Side-chain swaps in a minibinder against a cytochrome c domain

A cysteine from a CxxCH motif, the usual heme attachment signature of c-type cytochromes, marks the site on this cytochrome c domain-containing protein from Campylobacterota. Around it lie hydrophobic strand residues and loops bearing tyrosines and basic side chains. All structures and binding effects here are computed predictions, and experiments might show otherwise.

Target sequence: MKRLLFLLPLLLCADEDFISHYEYGEMLYNQPRGVSCAECHGESGEGKVIVEFRDIHGKKVLRGPDIRKESLTSMINSVNSYHKIMPRYYLTDEEVKAIYDYLQKKNSEYLCESEEGNATK

Starting 84-residue binder: GNEFEENVDNLSDEQIIEIIILIFSRSIKGMPFKQAEEEYEYFLDHQVYYYEDLSPELREKLKEELEEFYKKMKEEYKKKGEIQ

The two are predicted to dock like this:
């Protein structure tokens, strides 16, 4: 009748998500549902050439900007703002913070070096 | 320098559609077909409406071009033996 039911739920719970905050931010940055942030902003947020095109002034490139130094507030505003190429995402402030924290940690050496360069005076 | 804002302002609506599809194509590159198909369905049913700069007519054109993209994508997966 009853008996051994309790072992099966524990197995299912062991398959549940225990990803770190960093891994969660990485997942959202690379697969936020739909267009990946990385395809415009690069693997680490460093910026990326999207496409080359020509206009009346000659050969031009469309480049997704470097976002490694963007503040959290600015990133939240950008994700929820109106753009021609970047869609709005239905991401909460908490989800955007996870992306922000991921990029900060991923780029910690770059960000530290940039501050040293600026402070050499 | 970086000319992003100037270059975006100089794009035609048709070029914007082509770039959106190009970026989506890259976002799913390397995925197993089932995952790529799920991303396509989400993009078509939801994220297309998040391009608020596009007129309703251009959004419909974007959807038509995505459907053409899906047909080509499916044929490529089949040709490479990743689906039956």
């Amino acid at each position: 009748m009853k008996r051994l039911l309790f072992l099966l739920p524990l197995l299912l719970c062991a398959d549940e998500d225990f990803i770190s905050h960093y891994e969660y931010g990485e997942m959202l940055y690379n697969q936020p549902r739909g267009v990946s942030c990385a395809e415009c902003h690069g693997e680490s947020g460093e910026g990326k050439v999207i496409v080359e095109f020509r206009d009346i002034h000659g050969k031009k490139v469309l480049r997704g900007p470097d976002i490694r130094k963007e503040s959290l507030t600015s990133m939240i505003n950008s994700v929820n703002s109106y753009h021609k190429i970047m869609p709005r995402y239905y991401l909460t402030d908490e989800e955007v913070k996870a992306i922000y924290d991921y990029l900060q940690k991923k780029n910690s050496e770059y960000l530290c070096e940039s501050e040293e360069g600026n402070a050499t005076k | 320098g970086n000319e992003f804002e100037e270059n975006v302002d100089n794009l035609s609506d048709e070029q914007i559609i082509e770039i959106i599809i190009l970026i989506f194509s890259r976002s799913i590159k390397g995925m197993p077909f089932k995952q790529a198909e799920e991303e396509y369905e989400y993009f078509l049913d939801h994220q297309v409406y998040y391009y608020e700069d596009l007129s309703p007519e251009l959004r419909e054109k974007l959807k038509e071009e995505l459907e053409e993209f899906y047909k080509k994508m499916k044929e490529e997966y089949k040709k490479k033996g990743e689906i039956q």

Each trial modifies the running best. Swapped residues belong to the binder, and the partners they touch belong to the target.

Trial 1 is Asp9Glu + Ile23Leu + Ser27Gly + Tyr50Phe. Asp9 grazes Lys84, Ile23 in helix 2 rests on Val35, Cys40 and Ile50, Ser27 meets Val35 and Ser36, and Tyr50 in helix 3 covers Arg88 and Tyr90. The set is predicted to be roughly neutral for binding, so the starting design stays. Leu23 keeps the same partners, suggesting that either aliphatic shape fits, while Gly27 loses contact and Phe50 moves to Pro87.

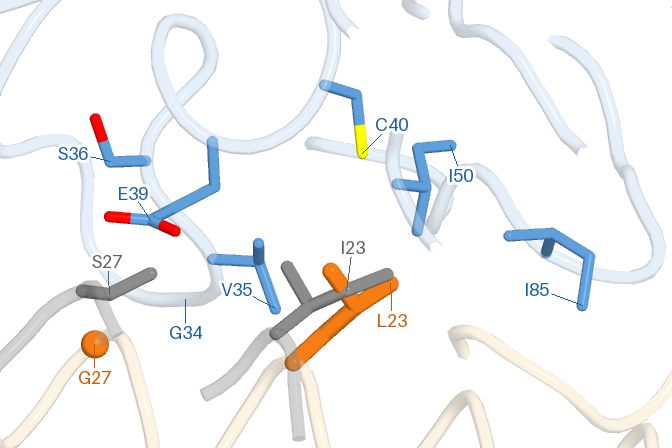
Ile23Leu + Ser27Gly, with old side chains gray, new ones orange, and target residues including Val35, Ser36 and Cys40 blue. Dashes in these pictures mark polar contacts in a single prediction; the text counts only contacts that most of the models share.

Trial 2 is Asn7Arg + Ile19Glu + Met31Arg. Asn7 touches Phe53 and the Val61 backbone, Ile19 sits against Val51, Leu62 and Ile85, and Met31 has no stable partner. Binding is expected to fall sharply relative to the running best. No reliable complex emerges, plausibly because Glu19 brings charge into a hydrophobic patch, although the other swaps may contribute.

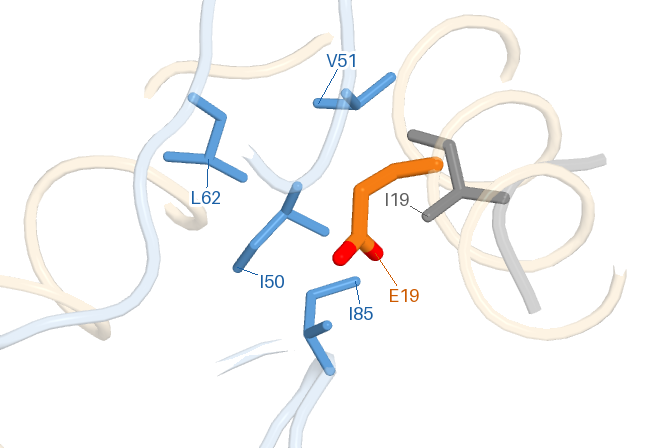
Ile19Glu beside target Val51, Leu62 and Ile85.

Trial 3 is Glu3Tyr + Tyr50Ser + Tyr51Asp. Glu3 lacks a partner, Tyr50 covers Arg88 and Tyr90, and Tyr51 grazes Lys84. Predicted binding is stronger than that of the running best, and all three swaps carry forward. Tyr3 reaches Ser78 and Met86, Ser50 skims Tyr90, and Asp51 forms a salt bridge with Arg88. The added packing and charge pairing may outweigh the lost ring at binder position 50.

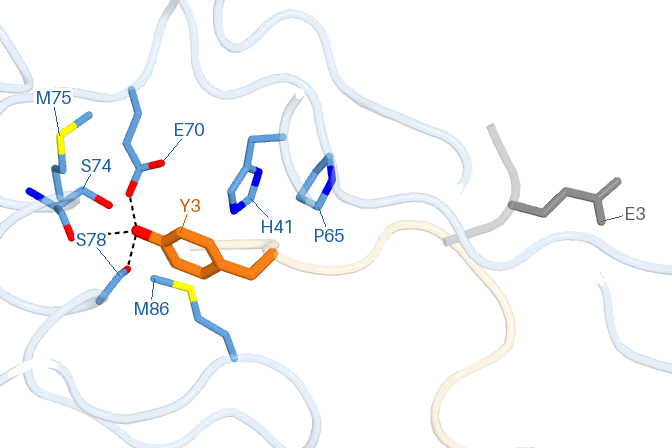
Glu3Tyr near target Ser78 and Met86, with the old binder laid onto the new pose.

Trial 4 is Phe4Lys + Asp9Glu + Ile17Val + Asp51Tyr. Phe4 contacts Ile50, Gly64, Ile85 and Met86, Asp9 grazes Lys84, Ile17 has no partner, and Asp51 pairs with Arg88. Against the running best, this is predicted to give a better binder, which replaces it. Lys4 makes backbone hydrogen bonds with Lys59 and Val61, Glu9 leans on Lys84, and Tyr51 covers Ile85 and Pro87. Binder Glu6 gains a salt bridge to Lys60. Together these contacts may compensate for the lost salt bridges to target Arg88.

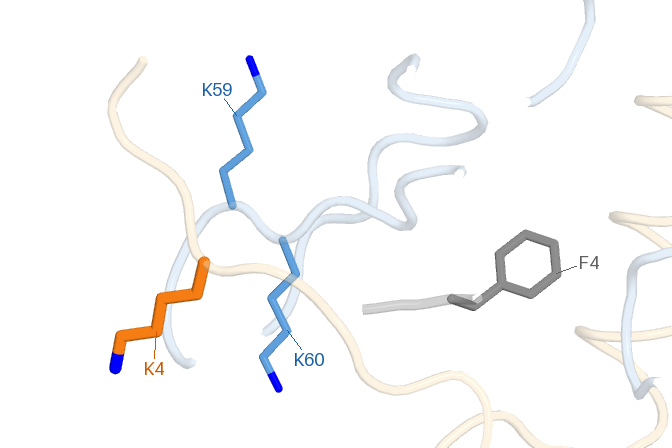
Phe4Lys near target Lys59 and Lys60, with the old binder laid onto the new pose.

Trial 5 is Val8Met + Phe24Lys + Ser27Asn. Val8 rests on Lys84 and Ile85, while Ser27 and, faintly, Phe24 touch Val35. The swaps likely make a looser binder than the running best. Met8 adds Leu62 and Asn27 bonds to the Ser36 backbone, but Lys24 has no partner and binder Ile23 leaves Cys40. Helix 2 may be seated less well.

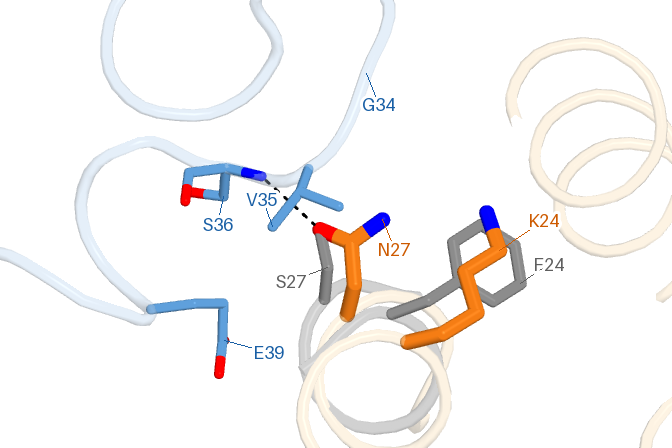
Phe24Lys + Ser27Asn beside target Gly34, Val35 and Ser36.

Trial 6 is Tyr3Thr + Leu22Ser + Phe24Lys + Arg26His. Tyr3 touches Lys59 and Val61, Leu22 covers Val51, Phe24 grazes Val35, and Arg26 hydrogen-bonds to the Ile50 backbone. The combination is modelled as unfavorable for binding. Thr3 keeps its partners, but Ser22 hardly reaches Val51 and His26 bonds to target Glu39 instead. Thinner hydrophobic packing along helix 2 is a plausible cause.

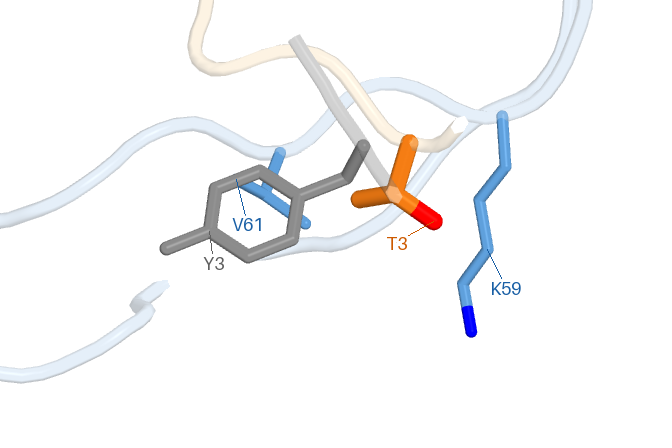
Tyr3Thr beside target Lys59 and Val61.

Trial 7 is Glu5Leu + Gln47Arg + Tyr51Leu. Glu5 lies against Arg63, Gln47 touches Pro87 and the Arg88 backbone, and Tyr51 covers Ile85 and Pro87. Binding is expected to drop far below that of the running best. The binder shifts, Arg47 bonds to the Lys84 and Ile85 backbones, Leu51 only brushes Tyr82, and binder Glu6 loses Lys60. Removing the ring while lengthening residue 47 may unseat this end of helix 3.

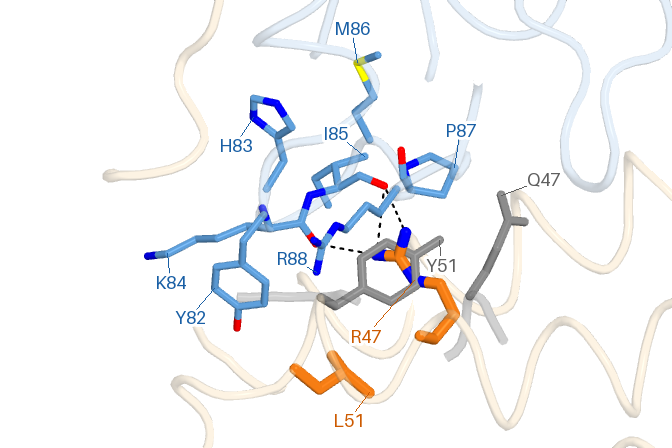
Gln47Arg + Tyr51Leu along target Tyr82 to Arg88.

Trial 8 is Arg26Lys + His46Asn + Gln47Tyr. Arg26 and Gln47 bond to the Ile50 and Arg88 backbones, respectively, and His46 skims Tyr90. Computed binding is weaker than that of the running best. Lys26 and Asn46 preserve the earlier contacts, whereas Tyr47 touches Pro87 without the hydrogen bond, which suggests that the glutamine amide is useful.

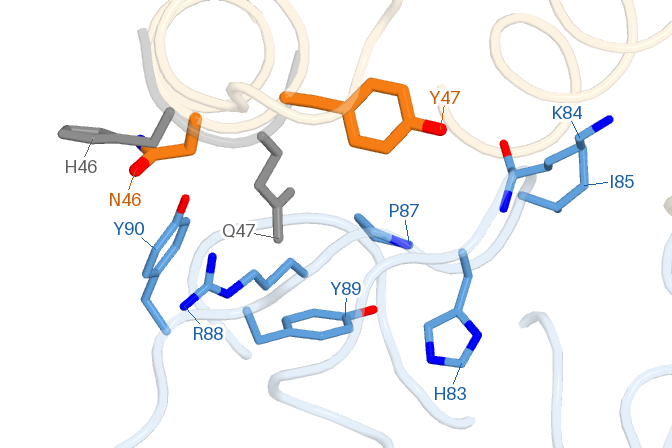
His46Asn + Gln47Tyr near target Pro87, Arg88 and Tyr90.

Trial 9 is Lys4Tyr + Glu6Asp + Glu9Arg + Glu39Pro. Lys4 and Glu6 hold the stretch from Lys59 to Val61, Glu9 touches Lys84, and binder Glu39 bonds to the Gly34 backbone. Against the running best, a much poorer binder is predicted. It cannot be placed reliably, so contacts offer no explanation. Asp6 may fall short of Lys60, Arg9 may repel Lys84, and proline may distort helix 3.

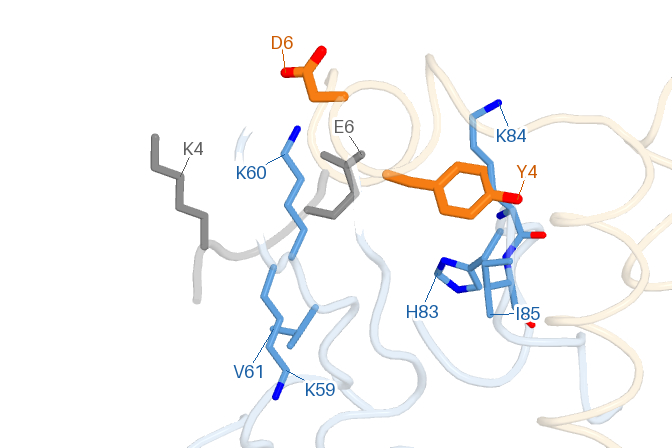
Lys4Tyr + Glu6Asp near target Lys59, Lys60 and Val61, with the variant laid onto the earlier pose.

Trial 10 is Tyr3Glu + Glu9Asp + Ser50Tyr. Tyr3 touches Lys59 and Val61, Glu9 meets Lys84, and Ser50 bonds to the Arg88 backbone. Binding is likely looser than in the running best. Asp9 gains a salt bridge to Lys84, but Glu3 approaches target Glu52, and Tyr50 settles on Tyr82 and Tyr90. Charge repulsion may contribute, as may the loss of hydrogen bonds from binder positions 47 and 50 to Arg88.

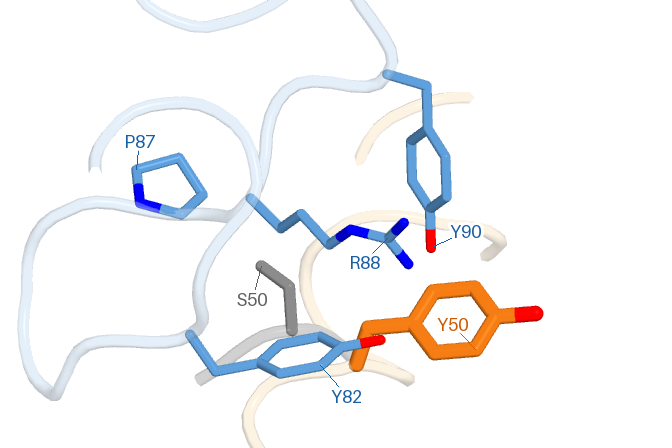
Ser50Tyr among target Tyr82, Pro87, Arg88 and Tyr90.

Trial 11 is Tyr3His + Leu11Asp + Phe24Met. Tyr3 touches Lys59 and Val61, Leu11 rests on Phe53, and Phe24 grazes Val35. The set is predicted to be highly unfavorable for binding. No dependable pose results, so the cause is uncertain, though aspartate would be a poor partner for the ring of target Phe53.

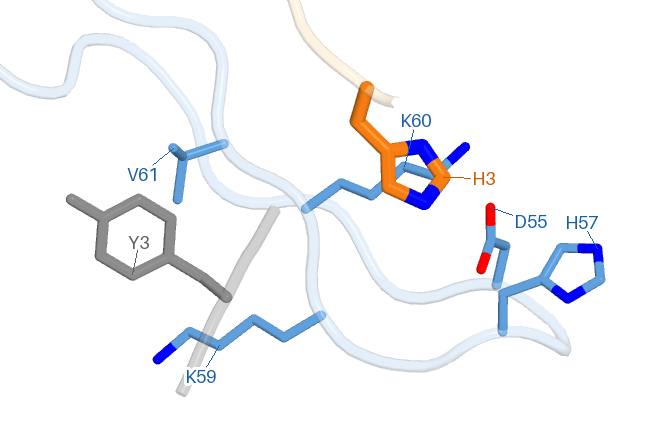
Tyr3His near target Lys59 and Val61, with the variant laid onto the earlier pose.

Trial 12 is Glu9Asp + Phe24Met + Tyr42Glu + Ser50Ala. Glu9 meets Lys84, Phe24 grazes Val35, Tyr42 covers Arg33 and Gly34, and Ser50 bonds to Arg88. Binding is expected to decrease relative to the running best. Asp9 again pairs with Lys84, but Glu42 scarcely reaches its partners, and Met24 and Ala50 have none. Losing the ring and the serine hydroxyl probably outweighs the salt bridge.

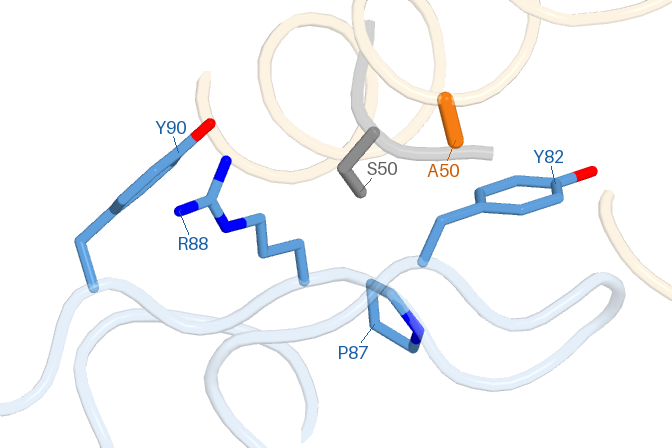
Ser50Ala near target Pro87, Arg88 and Tyr90.

Trial 13 is Val8Ala + His46Asn + Glu52Ile. Val8 rests on Lys84 and Ile85, His46 skims Tyr90, and binder Glu52 contacts Tyr82 and His83. Modelled binding is stronger than that of the running best, and the swaps are kept. Ala8 only brushes Leu62, Lys84 and Ile85, Asn46 still skims Tyr90, and Ile52 has no lasting contact. These contacts do not explain the gain.

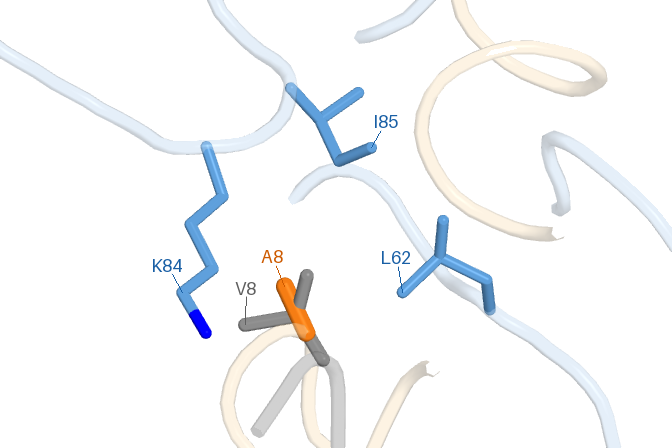
Val8Ala beside target Leu62, Lys84 and Ile85.

Trial 14 is Glu6Lys + Phe24Tyr + Glu39Ala + Leu54Ile. Glu6 engages Phe53, Lys60 and Val61, Phe24 touches Val35, binder Glu39 bonds to Gly34, and Leu54 lacks a partner. Against the running best, the prediction is a far poorer binder. The pose moves, and of the new residues only Ile54 finds a partner, Tyr82. Lys6 plausibly turns attraction to target Lys60 into repulsion, and Ala39 has no hydrogen-bonding side chain.

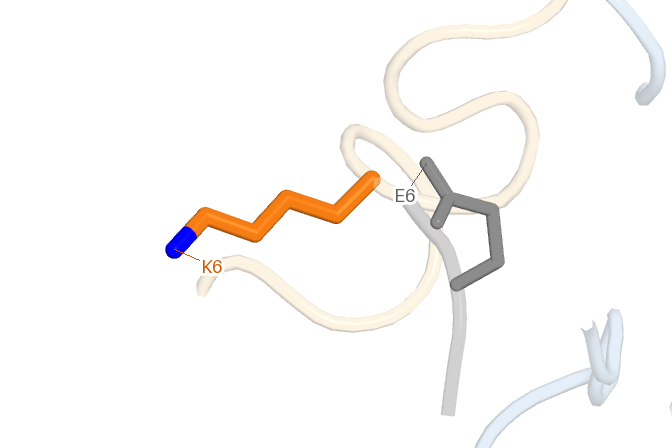
Glu6Lys, with the old binder laid onto the new pose and no target residue close enough to draw.

Trial 15 is Tyr3Glu + Glu5Val + Glu6Pro. Tyr3 touches Lys59 and Val61, Glu5 meets Val61 and Arg63, and Glu6 holds Phe53, Lys60 and the Val61 backbone. The variant likely binds much more loosely than the running best. Glu3 nears target Glu70, Val5 moves to Leu62, and binder Lys4 loses its backbone bonds. Proline lacks both a charge and a backbone NH, which may help dislodge this segment.

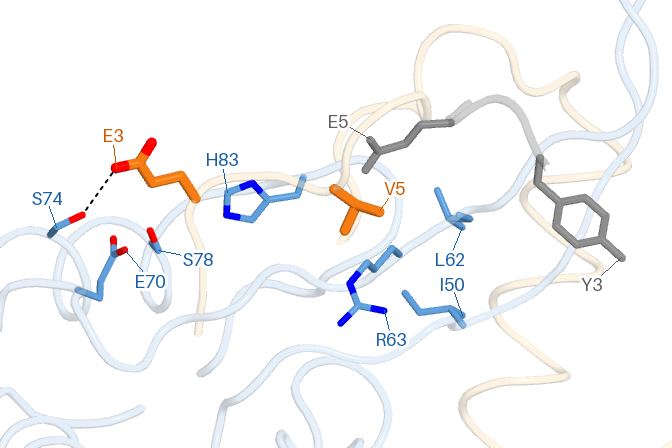
Tyr3Glu + Glu5Val near target Leu62, Arg63 and Glu70, with the old binder laid onto the new pose.

Trial 16 is Asn2Pro + Glu39Ser + Asp45Glu + Tyr49Pro. Asn2 grazes Lys59, binder Glu39 bonds to the Gly34 backbone, and Asp45 and Tyr49 lack partners. The set is predicted to be favorable for binding and carries forward. Ser39 keeps the hydrogen bond, while the other new residues make no stable contact. Binder Asn7, Phe24 and Ser27 gain contacts with Val61, Gly34 and Ser36, respectively, as Lys4 loses its backbone bonds. The benefit may thus be indirect.

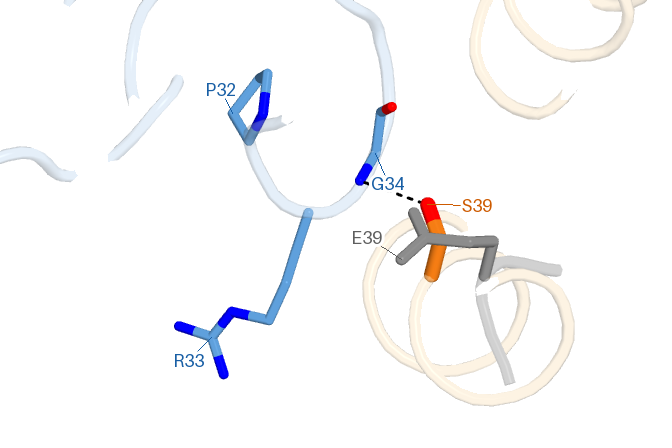
Glu39Ser beside target Pro32, Arg33 and Gly34.

Trial 17 is Tyr42Arg + Ser50Asn + Tyr51Phe. Tyr42 touches Arg33 and the Tyr89 backbone, Ser50 meets Tyr82 and Arg88, and Tyr51 covers Lys84, Ile85 and Pro87, bonding to the Ile85 backbone. Binding is expected to decrease greatly relative to the running best. The binder shifts, and although Asn50 adds a bond to Tyr90, Arg42 disengages and Phe51 lacks the Ile85 bond. Repulsion from target Arg33 and the missing tyrosine hydroxyls may share responsibility.

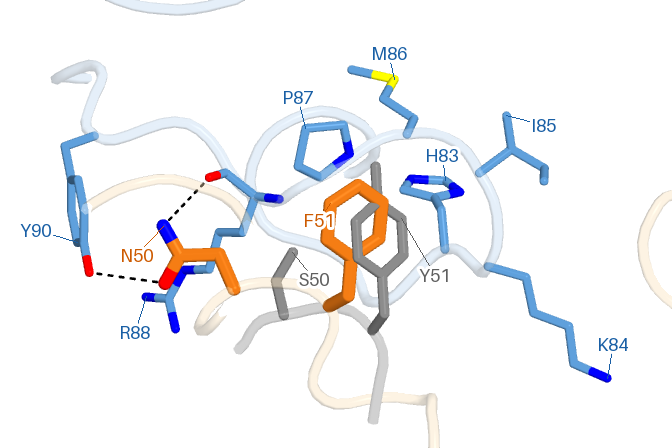
Ser50Asn + Tyr51Phe near target Ile85, Pro87, Arg88 and Tyr90.

The best design overall comes from trial 16 and builds on trials 3, 4 and 13, with binder position 51 back at tyrosine. It is predicted to bind far better than the start, through a confidently modelled interface.

Final binder: GPYKEENAENLSDEQIVEIIILIFSRSIKGMPFKQAEESYEYFLENQVPSYIDLSPELREKLKEELEEFYKKMKEEYKKKGEIQ

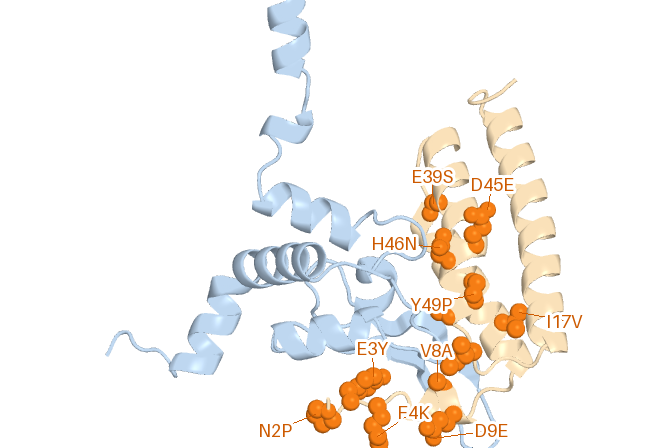
The final complex, with the target pale blue, the binder pale orange, and side chains that differ from the start as orange spheres.

The predictions favor a hydrophobic core ringed by hydrogen bonds to the target backbone, although no swap is tested alone. The core uses aliphatic binder residues: Leu11 on Phe53, Ile19 on Val51, Leu62 and Ile85, and isoleucine or leucine at 23 on Val35 and Cys40. Around it, polar Asn7, Arg26, Ser27, Ser39, Gln47 and Ser50 reach the target backbone, while Tyr42 and Tyr51 combine ring packing with hydrogen bonding. Glutamate is preferred at binder position 6, where it pairs with Lys60 in intermediate designs. The predictions disfavor combinations that put charge at binder positions 11, 19, 24 or 42, lysine or proline at 6, glutamate at 3, or bulkier side chains at 47 and 50.